# Fitting a Minibinder to Hcp

A tryptophan near the end of the chain, with its broad aromatic ring, is the landmark of this site on Hcp, a secreted protein of the bacterial type VI secretion system. The site also takes in arginine-bearing loops, stretches of strand and the end of a helix.

Target sequence: MDATLTLVGPHGPVRGGSGRPDGRGGGGIAVLDVRHTLNLSWDTATGRASGRRQHAPVVVTKEVDRSSPVLAQAWAQNLAFTTWTLEVFGVDGLGRRAPAYTLELRRAVVVQITLSAGHDAALPWEMVSFAYDRIVWTWPDGQVTASDDWASTP

Starting binder, a helical protein of 90 residues: SPPGQPSPERLEWYQKNSPKFRELAALLELADKGEATPEQLERIGELALRLARKRKGYPDDTAFFYMTFFEAMNQVDEERKDRLDELLNQ

Predicted starting complex, target first:
């Protein structure tokens, strides 16, 4: 997967280990996997009305890099990010590397970090989960965009 | 149980052991009926944020409480929203 997460916190941009030989990585966070679930709530045990939109955290899998201590600090200190942008890159009609799919979160907060390390020489990886108040999905080719400001709806 | 929500076992634990959660649950019932006052909506936000930050060992609980906080923050007037946003950034 060719994907990069760009984070800006209260203390500025979060630098990752993402780097391409051509320089297009921009110091962002290299992403191995993204998982996200949207549900309608049927669960009266939570005290919520049936059929409410339920947004699960977005879960990002990444190799441990220079962003890892910053994300741990954000979790420990309850920091919210001012920018959270995930870009999945593909190849455009001219054969050039270009964003093919974009996910943006507003007020992203780290709710979980799970480190996984093998006994071999491979670098450890981690799963980082983010809660948020708004999500935007974009297919840049043709500017097909959707958003859900789910927290503002009764 | 779906991700981003406490399990039934965790909800039972909060009912038994968390006065903050019992107050939050009662206020959420009022809010779901459209009967919560602006002060009660702000209180929902405050309680949810405190619960989110108290128990970091249960990520689905934490996610639920943060998302409850965001819902409350975006239903109140600008002055209350600013106070809740300030709490979020502490």
């Amino acid at each position: 997967m060719d994907a990069t997460l760009t984070l800006v916190g209260p203390h500025g941009p979060v630098r990752g280990g993402s780097g391409r030989p051509d320089g297009r990585g921009g110091g962002g966070i290299a992403v191995l996997d993204v998982r996200h679930t949207l549900n309608l709530s049927w669960d009266t045990a939570t005290g919520r009305a049936s059929g409410r939109r339920q947004h699960a955290p977005v879960v990002v899998t990444k190799e441990v890099d220079r962003s890892s201590p910053v994300l741990a600090q954000a979790w420990a200190q309850n920091l919210a990010f001012t920018t959270w942008t995930l870009e999945v890159f593909g190849v455009d009609g001219l054969g050039r590397r270009a964003p093919a799919y974009t996910l943006e979160l507003r007020r992203a907060v780290v709710v979980q970090i799970t480190l996984s390390a093998g006994h071999d020489a491979a670098l450890p990886w981690e799963m980082v989960s983010f809660a948020y108040d708004r999500i935007v999905w974009t297919w840049p080719d043709g500017q097909v965009t959707a958003s859900d400001d789910w927290a503002s709806t009764p | 149980s779906p991700p981003g929500q406490p399990s039934p076992e965790r909800l039972e634990w909060y009912q038994k052991n968390s006065p903050k959660f019992r107050e939050l649950a009662a206020l959420l019932e009022l809010a779901d009926k459209g009967e919560a006052t602006p002060e009660q909506l702000e209180r929902i936000g405050e309680l949810a944020l405190r619960l989110a930050r108290k128990r970091k060992g249960y990520p689905d609980d934490t996610a639920f409480f943060y998302m409850t906080f965001f819902e409350a923050m975006n239903q109140v007037d600008e002055e209350r929203k600013d106070r809740l946003d300030e709490l979020l950034n502490q």

In each round, a script makes one change to the parent sequence, the best design so far, and the variant is compared with that parent. Every structure and verdict here reflects how a prediction model sees the interface, and none comes from an experiment. Target residues are marked "target" or "Hcp"; all others belong to the binder.

## Helix 4 and helix 5

Q: Round 1 tries E71D. In helix 4, E71 forms salt bridges with target R48 and R52. What does a shorter acid do here?

A: The change is a large predicted loss, and the binder can no longer be placed with confidence. Aspartate keeps the charge but is one methylene shorter, which suggests that reach matters at this position.

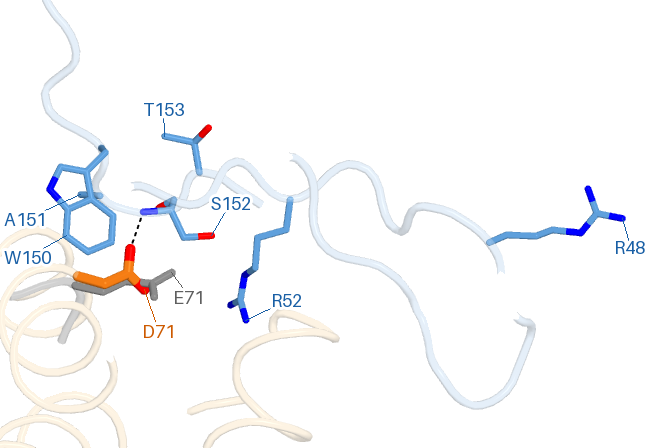
E71D is shown with the old side chain in gray, the new one in orange, and target R48, R52, W150, A151, S152 and T153 in blue. Dashes in these pictures mark polar contacts in a single prediction; the text goes by what most predictions agree on, which may be fewer bonds.

Q: P59, near the start of helix 4, rests against target Q112. How does P59S fare in round 2?

A: It is far inferior by the score. No reliable arrangement of the complex emerges. Proline's ring restricts the backbone and often suits a helix's first turn, so serine may leave this segment too loose.

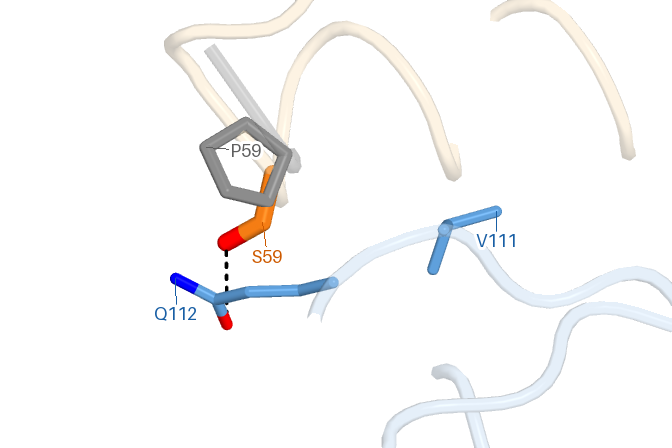
P59S is shown beside target V111 and Q112.

Q: K81 in helix 5 lies near target R107, another positive charge. What follows when round 3 reverses its charge with K81E?

A: The change is predicted to be harmful, and the binder's placement becomes uncertain. Relieving repulsion would ordinarily seem useful, and the contacts do not explain the result.

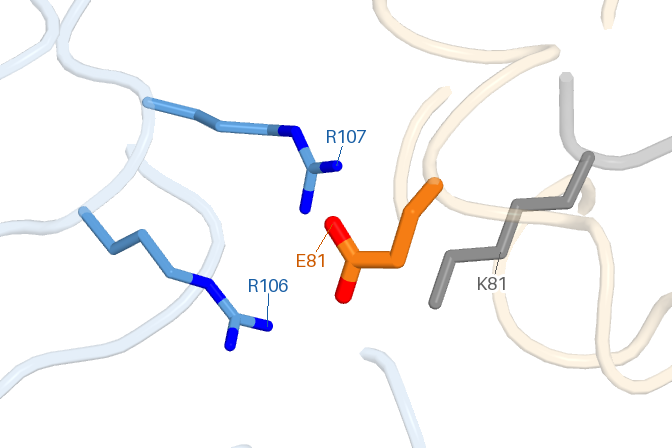
K81E, laid onto the earlier design's pose, is shown with target R106 and R107.

## The N-terminal loop and the middle of helix 4

Q: Round 4 tries G4V in the N-terminal loop, where G4 only grazes target Q54 and P57. What does adding a side chain do?

A: It brings a predicted gain, and G4V enters the parent sequence. V4 settles against target A56. Elsewhere, D32 gains a salt bridge to target R48, M67 meets target Q54, and L88 meets target R107, while P3 and Q5 give up contacts in the region of target Q54 and A56. Valine probably helps by covering nonpolar surface and steadying a flexible loop.

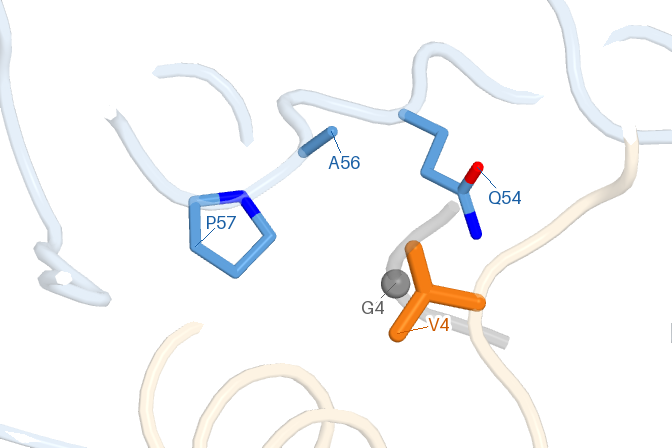
G4V is shown with target Q54, A56 and P57.

Q: E71 now touches target A151 as well as pairing with target R48 and R52. What comes of E71F in round 5?

A: By the score, the variant is far inferior. It has no trustworthy docked position. Phenylalanine cannot form salt bridges, so this result and E71D together suggest a need for both charge and length.

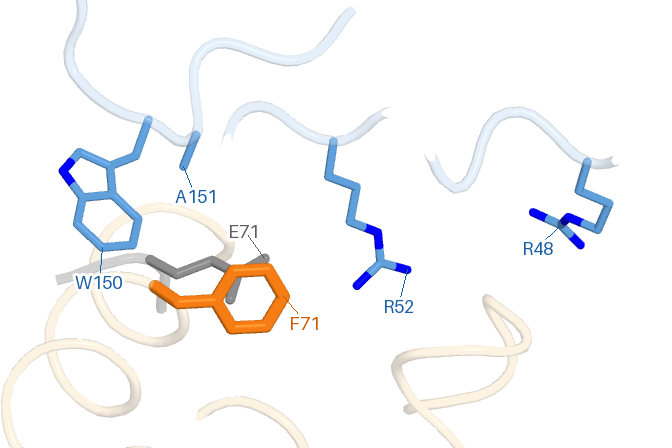
E71F is shown among target R48, R52, W150 and A151.

Q: S1, at the tip of the chain, brushes target T37 and N39. How does S1T compare in round 6?

A: It is predicted to be harmless but no real help, so the parent sequence keeps serine. T1 lies against target T37, and F64 picks up target T46. A contact at a mobile chain end may be worth little.

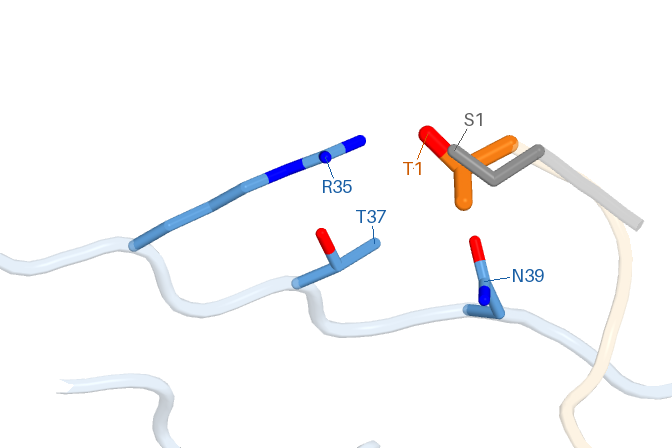
S1T is shown near target R35, T37 and N39.

## From helix 3 into helix 4

Q: K56, in the loop before helix 4, lies against Hcp W75 and A76 and hydrogen bonds to the backbone of Hcp W75 and to Hcp N78. What does K56F do in round 7?

A: It is predicted to be very harmful, and the modelled complex becomes unreliable. Lysine's amine suits the exposed carbonyls at the end of a target helix. A phenyl ring cannot donate those hydrogen bonds, which likely accounts for the loss.

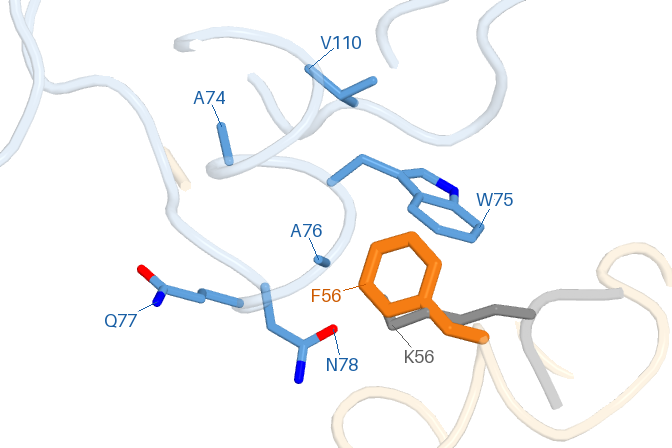
K56F, laid onto the earlier design's pose, is shown with target W75, A76, N78 and their neighbours.

Q: Round 8 replaces P59, the neighbour of target Q112, with a long, charged residue. How does P59R fare?

A: The result is a large predicted loss, with no dependable placement. Since both a small and a large replacement do badly, the missing proline is the likelier cause than the new residue's size.

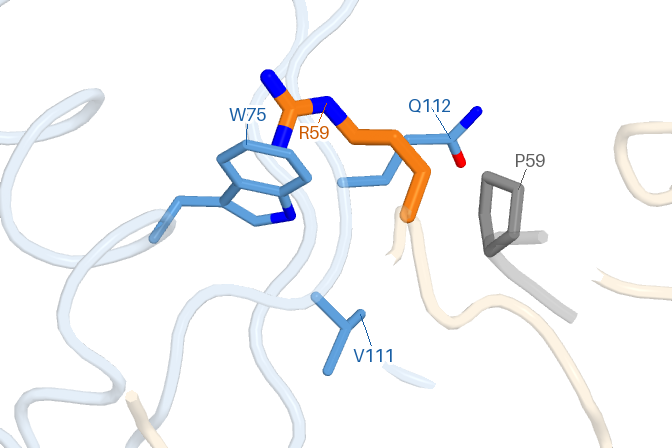
P59R, laid onto the earlier design's pose, is shown with target W75, V111 and Q112.

Q: M67 in helix 4 nestles against target Q54 and W150. What happens with M67T in round 9?

A: The variant is far inferior by the score, and its contacts are too uncertain to read. Methionine is long and flexible enough to fit against a tryptophan ring. Threonine probably falls short, and its branched side chain is less suited to a helix.

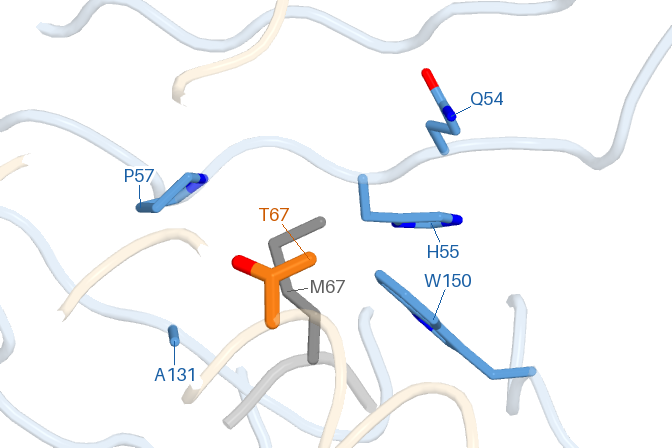
M67T is shown with target Q54, H55, P57, A131 and W150.

Q: R53 in helix 3 leans on target N78 and hydrogen bonds to its backbone. What does R53I bring in round 10?

A: It brings a predicted loss. I53 still touches target N78 but cannot bond to its backbone. Y66 gains a hydrogen bond to the same residue, which apparently does not compensate.

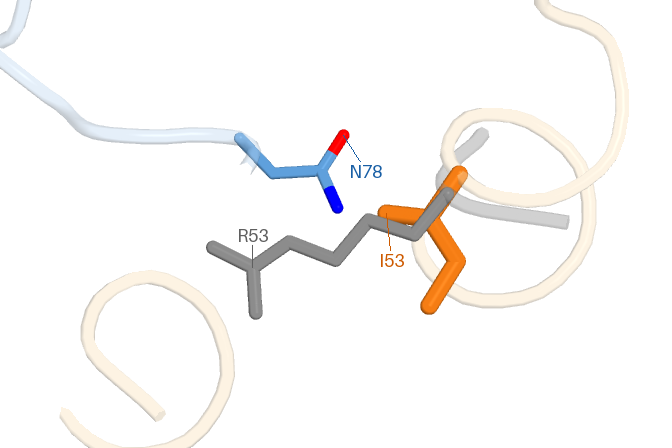
R53I is shown beside target N78.

## Helix 5 and the far end of helix 4

Q: L88 in helix 5 sits against target A80 and R107. How does L88F compare in round 11?

A: It is superior by the score, and L88F joins G4V in the parent sequence. F88 keeps leucine's partners and also reaches target V109. Farther away, P3 meets target S41 and A63 meets target P57. The larger ring plausibly covers more of a patch made of small nonpolar residues and arginine's hydrocarbon stem.

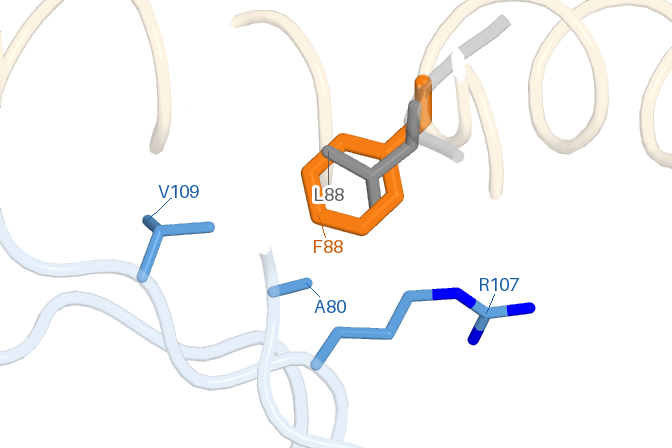
L88F is shown with target A80, R107 and V109.

Q: Q75 in helix 4 makes only glancing contact with target A151. What does the shorter amide of Q75N do in round 12?

A: The change is predicted to be helpful and is carried forward. N75 hydrogen bonds to the backbone of target A151 and rests on target S152. Nearby, F70 meets target W150 and N74 hydrogen bonds to target D133, although P3 leaves target S41. The shorter side chain seems to position its amide better and may let the helix seat more closely.

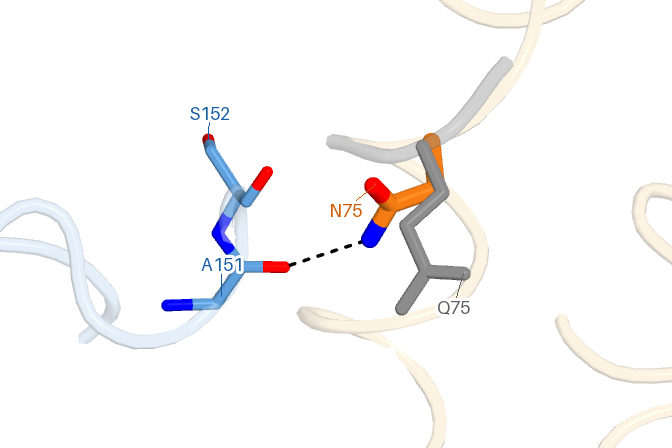
Q75N is shown beside target A151 and S152.

## The N-terminal loop and helix 3

Q: In the current parent sequence, loop residue P3 just skims target Q54. What is the effect of P3N in round 13?

A: There is neither a clear predicted gain nor a loss, so P3 stays. N3 has only faint contact with target N39, S41 and Q54. This side chain probably contributes little to the interface.

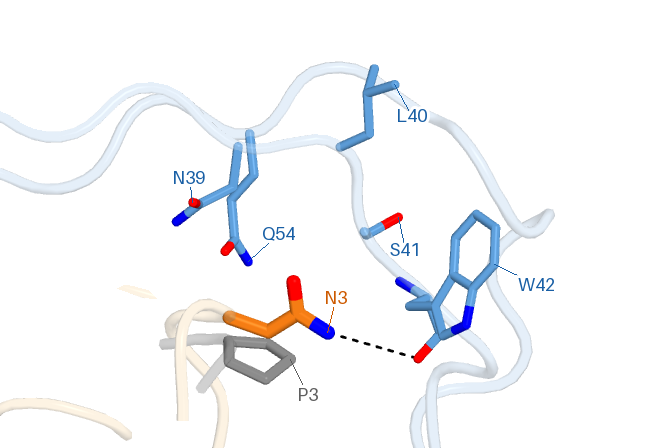
P3N is shown with target N39, L40, S41, W42 and Q54.

Q: Round 14 tries R53L, where arginine still touches target N78 and bonds to its backbone. How does leucine fare?

A: It is predicted to be very harmful. L53 touches target N78 without the hydrogen bond. V4 loses its backbone bond to target Q54, F70 leaves target W150, and N74 switches to the backbone of target D133. M67 meets target H55, and K81 approaches the like charge of target R106. Both nonpolar replacements point to arginine's hydrogen bond as an anchor, and the wider shifts may explain why leucine costs more.

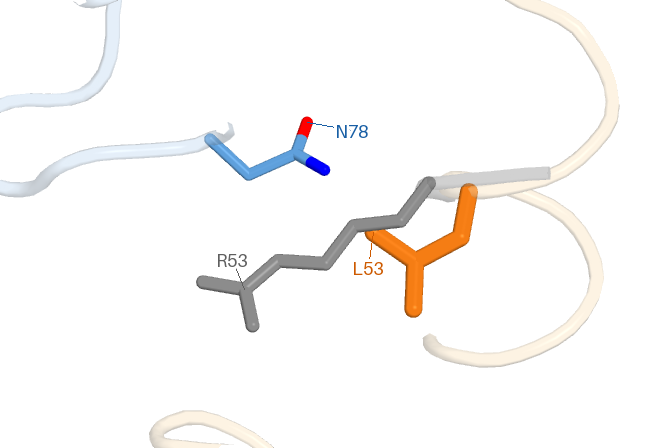
R53L is shown next to target N78.

## Along helix 4

Q: Round 15 puts glutamine in place of P59, which rests on target Q112. What does P59Q do?

A: A large predicted loss follows. Q59 leaves target Q112 and only grazes target W75. R55 gains hydrogen bonds to target W75 and N78, but V4, R53 and K56 lose backbone bonds with target Q54, N78 and W75, respectively. Proline may help hold the preceding loop in register.

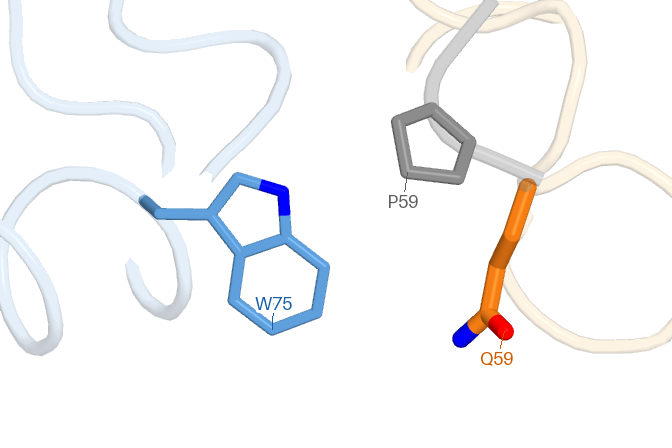
P59Q is shown near target W75, with the old binder laid onto the new pose.

Q: E71 now pairs with target R52 and lies against target W150 and A151. How does E71F fare in this setting, in round 16?

A: It is again far inferior by the score. F71 contacts target R52 and W150, but the salt bridge is gone, as are backbone bonds from V4, R53 and K56 to target Q54, N78 and A76. Aromatic contact appears to be a poor substitute for the charge pair.

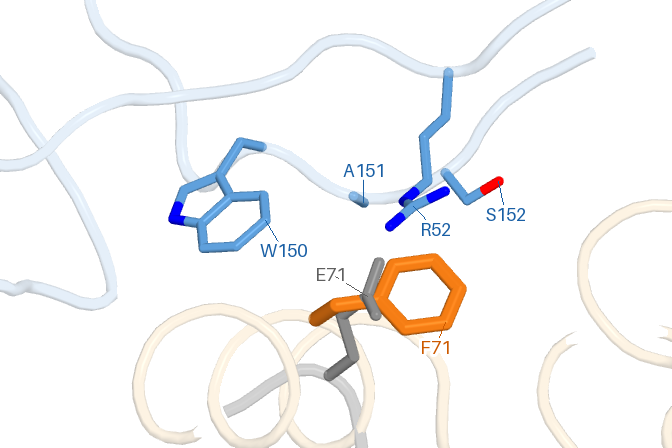
E71F is shown with target R52, W150, A151 and S152.

Q: T62 in helix 4 touches target V111. What does the more hydrophobic T62I do in round 17?

A: The change is a large predicted loss and leaves the binder without a convincing position. No contacts are available to explain it, though isoleucine may be too bulky, or threonine's hydroxyl may support the local fold.

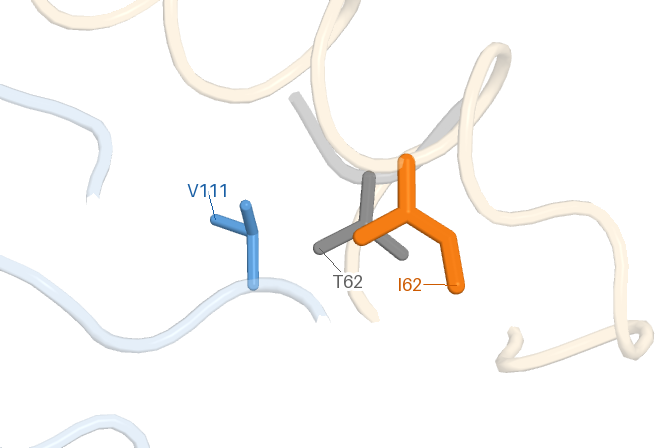
T62I is shown beside target V111.

Q: Round 18 tries P59A, putting a small nonpolar residue where proline meets target Q112. How does it compare?

A: Alanine is predicted to be very harmful. A59 keeps the contact with target Q112, and V4 loses its backbone bond to target Q54. So modest a shift hardly explains the size of the loss, but the result fits the idea that proline matters for backbone shape.

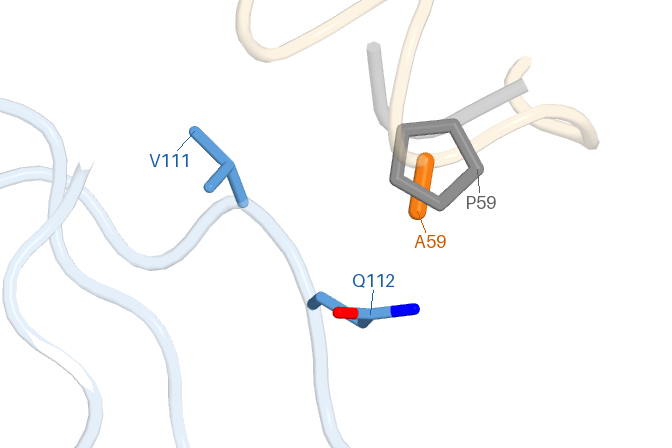
P59A is shown with target V111 and Q112.

## The whole interface

The best design is the one from round 12, G4V+Q75N+L88F. It is far superior to the starting binder by the score, and its interface is predicted with confidence.

Final sequence: SPPVQPSPERLEWYQKNSPKFRELAALLELADKGEATPEQLERIGELALRLARKRKGYPDDTAFFYMTFFEAMNNVDEERKDRLDELFNQ

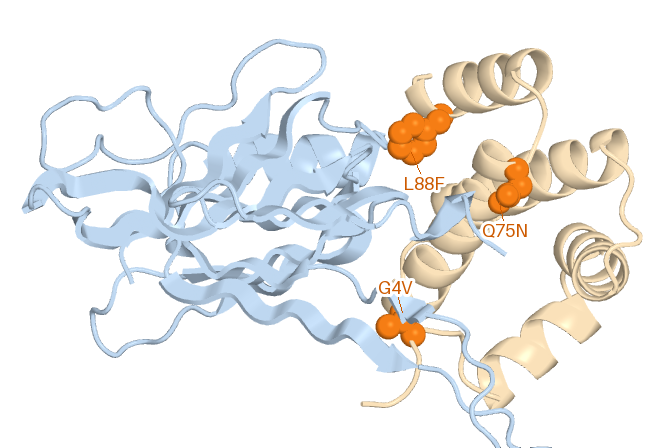
The final complex is shown with Hcp in pale blue, the binder in pale orange, and the side chains of G4V+Q75N+L88F as orange spheres.

The predictions favor a binder whose helix 4 carries the centre of the interface. M67 and F70 supply long or aromatic nonpolar side chains against target W150, and a full-length glutamate at position 71 reaches target R52. Near the start of that helix, proline at 59 is preferred to every replacement tried. Next to it, R53 and K56 provide long hydrogen bond donors for the target backbone from W75 to N78.

At the edges, the predictions favor valine at position 4 against target A56, asparagine at 75 for the backbone of target A151, and phenylalanine at 88 over target A80 and R107. Positions 1 and 3 tolerate the changes tried.

They argue against shortening E71 or M67, replacing P59, reversing the charge of K81, or trading the polar groups of R53, K56, T62 and E71 for hydrophobic bulk. In these models, Hcp rewards added nonpolar surface where it meets a nonpolar patch and the polar anchors stay in place.